Designing a minibinder for ATP synthase subunit delta

The target is ATP synthase subunit delta from the Bacteroidota/Chlorobiota group.

Target sequence: MRVTLLAKRYAQALFDLALETNVLEKVANDMMLVEEVVDSSKDLRLLLNNPVIDPYKKLNVLKKIFQGKIEDLSLKFLLLITRKGREKYIRYISKAFNKIYKEHKNIVDVTLTTAYKTDKAVKDSILKMLTTITDKNIDLEEVVDDGLIGGYLINLEDYQYDASVKTQLKRLRKQFSDNLYIKKY

Starting binder: MSSSESDREGLRLLARLVYRIFKADDDDDDDEDDLFAVVSDLFRIFDGGYSVDDVREIVREVLQ

All structures and binding outcomes here are computed predictions, not laboratory measurements.

In trial 1, the binder is changed by D41Y, with no net effect on predicted binding. In the binder's second helix, D41 forms a hydrogen bond with target Y56 and a salt bridge with target R83. Tyrosine gives these up and rests against target L59 and R83, so the new packing may offset the lost polar bonds. The starting design remains the template, the best design so far, on which each trial builds.

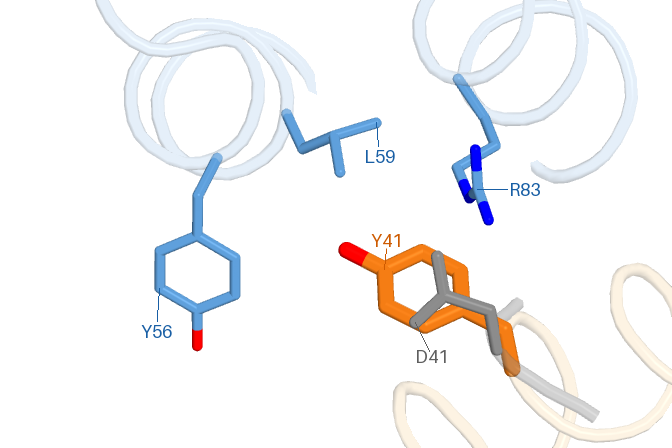
D41Y beside target Y56, L59 and R83, with the old side chain gray, the new one orange and target residues blue. Throughout, dashed lines are the polar contacts of just the one model drawn; the description keeps to bonds found in a majority of the models.

In trial 2, as a result of F46L, predicted affinity increases. Both side chains, in the second helix, touch target L75, K76 and L79. With the partners unchanged, one inference is that leucine fits this largely nonpolar patch better than a rigid ring does. The gain comes despite a lost salt bridge between binder D28 and target K84, and F46L enters the template.

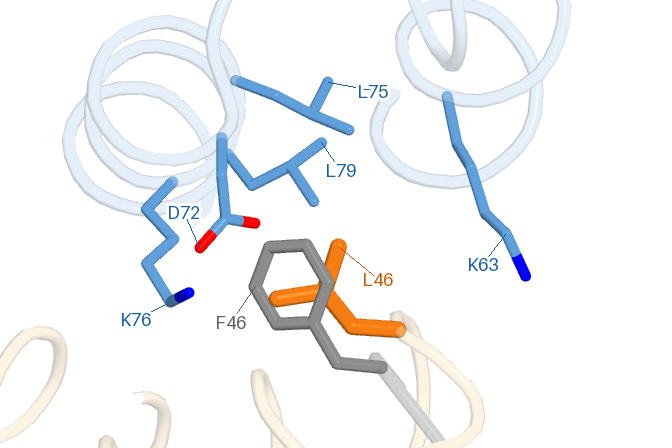
F46L with target K63, D72, L75, K76 and L79.

Carrying L14Q, the binder of trial 3 is predicted to hold the target more weakly than the template does. L14, in the first helix, lies against target K76. Glutamine keeps that contact and adds a hydrogen bond. Elsewhere, binder D25 settles against target K84 while binder L42 parts from target R83. Lysine has a long hydrocarbon stem, which leucine may cover better. L14 stays.

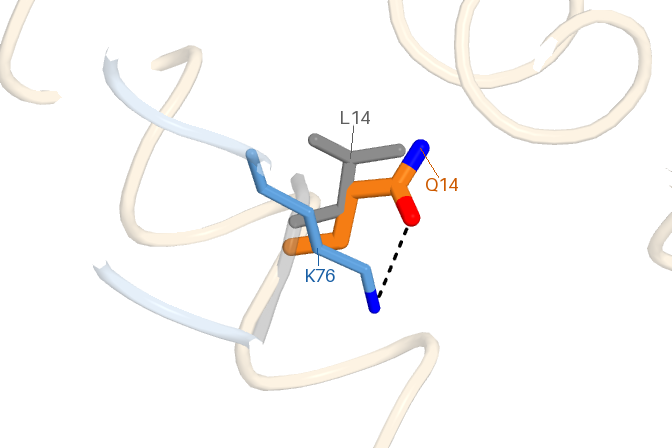
L14Q next to target K76.

Trial 4 places L14E in the binder, and the model suggests a poorer binder than the template. Glutamate forms a salt bridge with target K76, but binder F22, L42 and D47 lose contacts with target K84, R83 and K63, respectively. Both polar replacements bond to K76 and both fare worse, suggesting that nonpolar contact matters more here. L14 again stays.

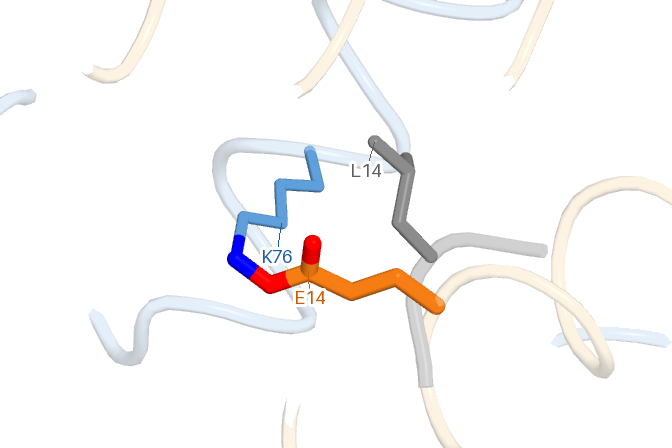
L14E next to target K76.

Judged against the template, A37N with D47G in trial 5 confers improved predicted binding. Position 37, in the second helix, has no lasting target contact before or after. In the following loop, glycine gives up the salt bridge from D47 to target K63 and only grazes that lysine, while binder D25 gains contact with target K84. Glycine may let the loop relax, but neither replacement is tested alone. Both are carried forward.

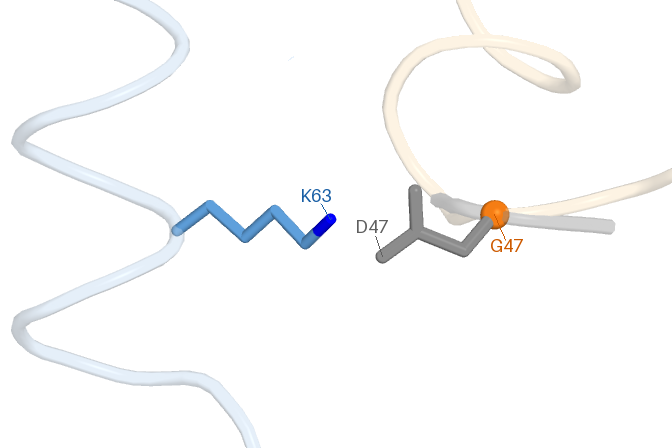
D47G near target K63.

In trial 6, R20K with L46N is predicted to be strongly unfavorable for binding. In the first helix, lysine preserves arginine's contact with target L17 and salt bridge to target E20, and also reaches target A13. Asparagine at 46 keeps target K76 but loses L75 and L79. Despite small gains elsewhere, binder D41 and I45 lose interactions with target Y56, and binder L42 with target R83. A polar amide on a nonpolar patch is the likelier cause, though the pair cannot be separated. Neither is kept.

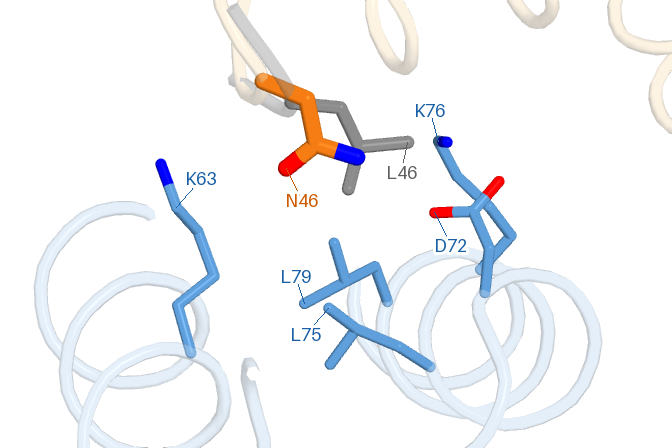
L46N with target K63, D72, L75, K76 and L79.

In trial 7, the binder is changed by G10D and N37D, and predicted binding stays about level. G10, in the first helix, only brushes target K76. Aspartate there brings a negative charge close to target D72, with no evident net penalty, and position 37 still has no stable partner. The template stands.

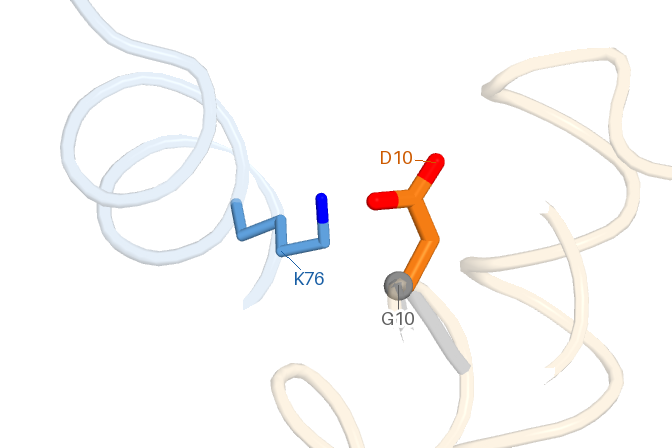
G10D near target K76.

With V18L and D41A in trial 8, predicted affinity falls sharply. In the template, V18 in the first helix touches target L80, and D41 bonds to target Y56 and R83. The model cannot place the variant with confidence, so its contacts cannot be read. Leucine may crowd position 18, or alanine may offer neither aspartate's bonds nor the packing that tyrosine supplied. Both are dropped.

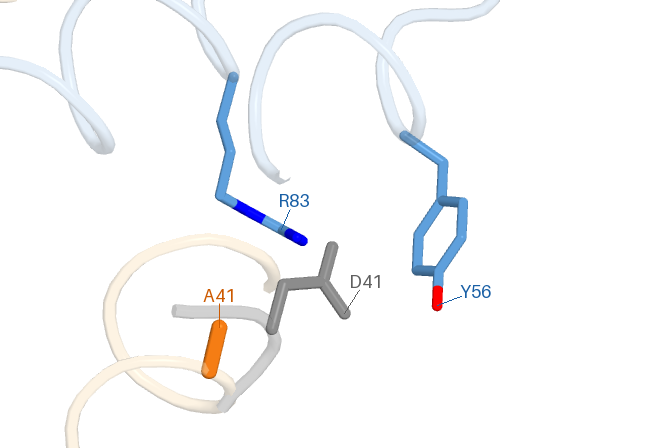
D41A with target Y56 and R83.

Carrying D25V and I45R, the binder of trial 9 forms a weaker predicted interaction than the template. D25, at the end of the first helix, hydrogen-bonds to target Y10 and forms salt bridges with target K84 and R86. Valine merely touches target L6 and Y10, and binder A24 loses Y10. In the second helix, arginine at 45 keeps the contact with target Y56 and the backbone hydrogen bond to target K63, but loses target L59. Either the missing acid or the added positive charge could hurt on this basic surface. Neither is retained.

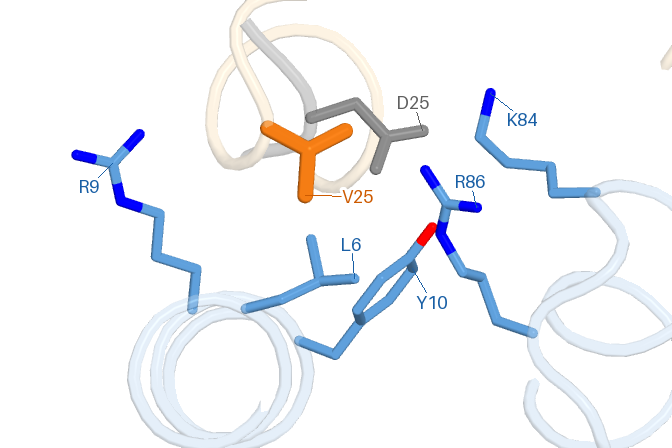
D25V among target L6, R9, Y10, K84 and R86.

Trial 10 introduces D7E and I21V, giving a binder predicted to be on par with the template. Position 7 has no persistent target contact with either acid. Further along the first helix, valine reaches target Y10, F77, L80 and K84 just as isoleucine does, so a slightly smaller branched side chain seems sufficient. The template is unchanged.

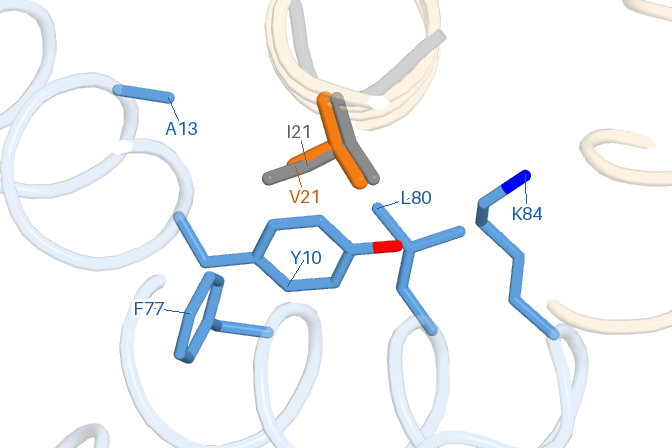
I21V among target Y10, A13, F77, L80 and K84.

Compared with the template, L11I with F43L in trial 11 confers better predicted binding. Neither position, in the first and second helix respectively, touches the target steadily before or after. Binder G10 does gain a backbone hydrogen bond to target K76. The replacements may adjust how the helices sit together, an indirect effect that cannot be assigned to either one. Both join the template.

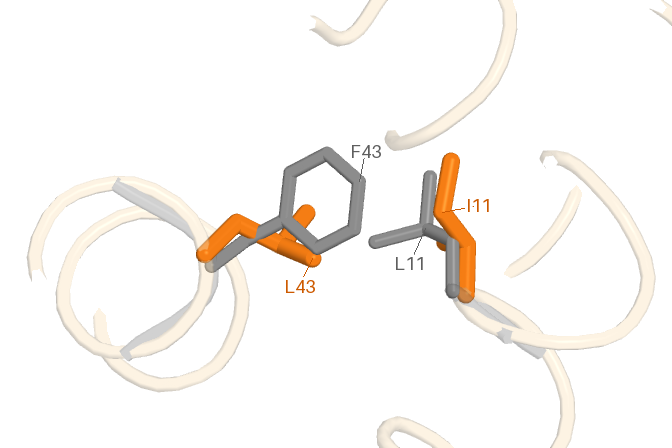
L11I and F43L, with no target residue close enough to be drawn.

In trial 12, V38I with I45V is neutral for predicted binding. In the second helix, position 38 still leans on target R83, and position 45 keeps target Y56 and L59 along with its backbone hydrogen bond to target K63. These similar branched side chains appear to do the same work, and the template stands.

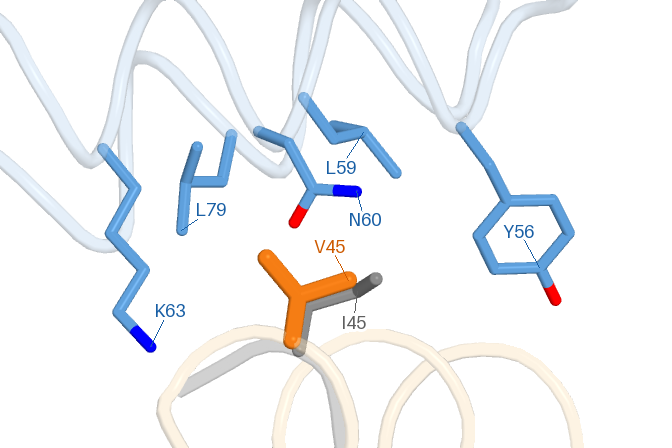
I45V with target Y56, L59, N60, K63 and L79.

In trial 13, the binder is changed by F22M and L35F, with no net effect on modelled binding. F22, in the first helix, rests against target K84, which methionine scarcely reaches. Position 35, in the second helix, has no regular target contact either way. Close contact from the ring seems dispensable in this pairing. Neither is adopted.

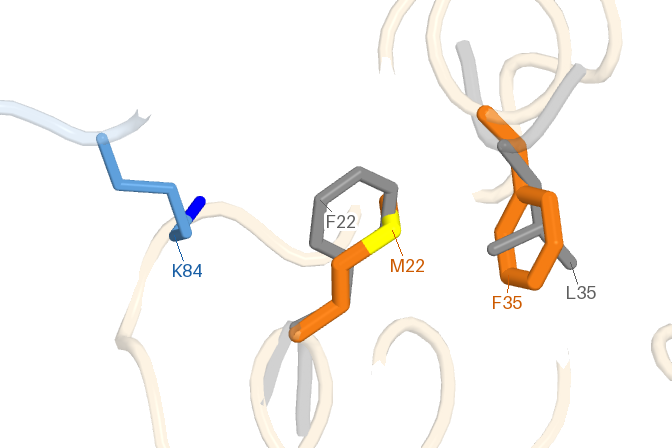
F22M and L35F, with target K84.

With V38I alone in trial 14, predicted affinity holds. Isoleucine meets target R83 as valine does, and its extra carbon brings no apparent benefit. V38 stays.

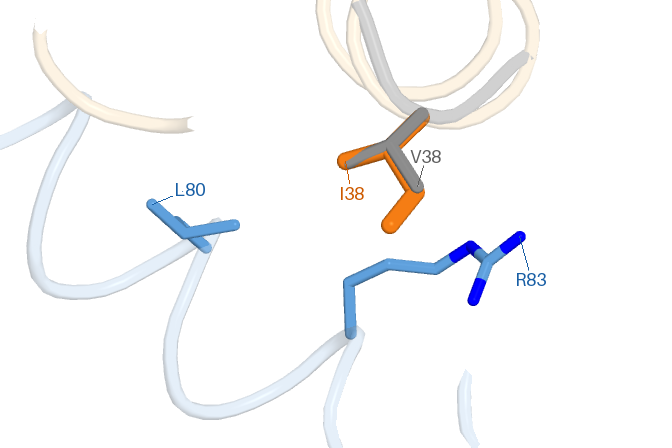
V38I near target L80 and R83.

Carrying L13R and A24L, the binder of trial 15 forms a far weaker predicted interaction than the template. Both positions are in the first helix. L13 sits against target L17 and L73, whereas arginine loses both and touches target T21. Leucine at 24 keeps alanine's partners, target R9 and Y10. Binder G10 and L17 also lose their hold on target K76, and binder I45 on target L59. Putting a charge at a hydrophobic site plausibly explains the loss, although crowding at 24 may contribute. Both are discarded.

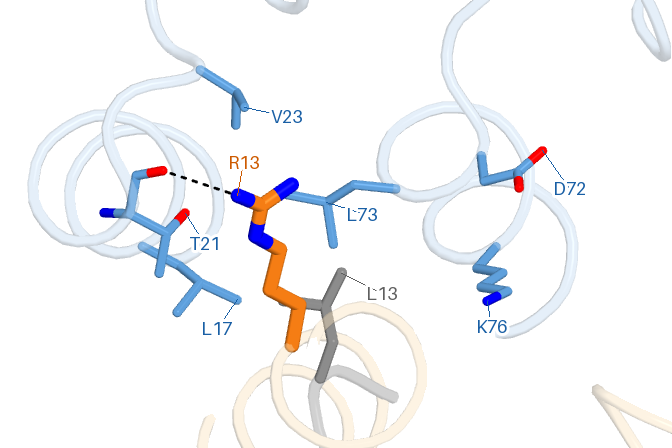
L13R with target L17, T21, V23, D72, L73 and K76.

Trial 16 places I45V alone in the binder, and predicted binding is on par with the template. Valine preserves the contacts with target Y56 and L59 and the backbone hydrogen bond to target K63. With trials 12 and 14, this suggests that V38I and I45V are each neutral, with no hidden cancellation. I45 stays.

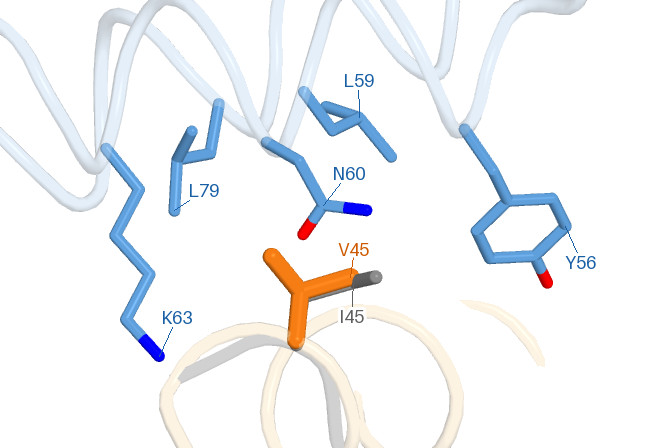
I45V with target Y56, L59, N60, K63 and L79.

The best design overall is that of trial 11, carrying L11I, A37N, F43L, F46L and D47G. Its modelled interface is confident, and its predicted binding is far better than that of the starting design.

Final binder: MSSSESDREGIRLLARLVYRIFKADDDDDDDEDDLFNVVSDLLRILGGGYSVDDVREIVREVLQ

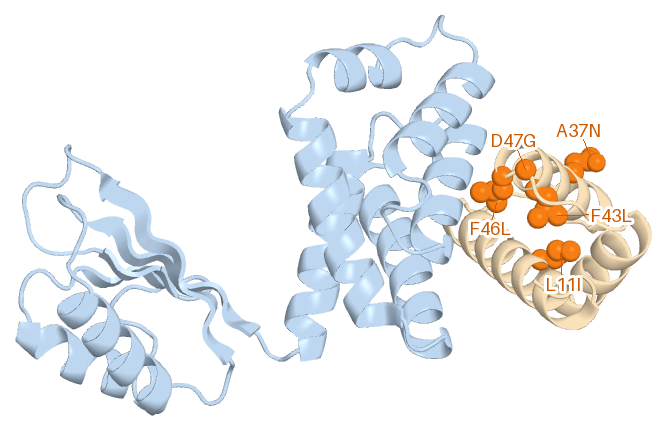
The whole final complex, with the target pale blue, the binder pale orange and side chains that differ from the start as orange spheres.

For this target, the predictions favor a hydrophobic center bordered by complementary charges. Binder L13, L17, V18 and I21 cover target Y10, L17, L73, F77 and L80, while binder L42, I45 and L46 cover target Y56, L59, L75, L79 and L80. Leucine is preferred at binder position 46 and, against target K76, at 14. Valine or isoleucine serves at 21, 38 and 45. Around this center, binder R16 and R20 pair with target E20, binder D25 with target K84 and R86, and binder D41 with target R83, though tyrosine is tolerated at 41.

The predictions argue against glutamine or glutamate at binder position 14, even though each adds a bond. From paired replacements, they also caution less firmly against polar or charged side chains at 13, 45 and 46, losing the acid at 25, and combining a larger residue at 18 with alanine at 41. Finally, they favor exploring positions without direct contacts, such as 11 and 43, where a change may improve how the binder presents its helices.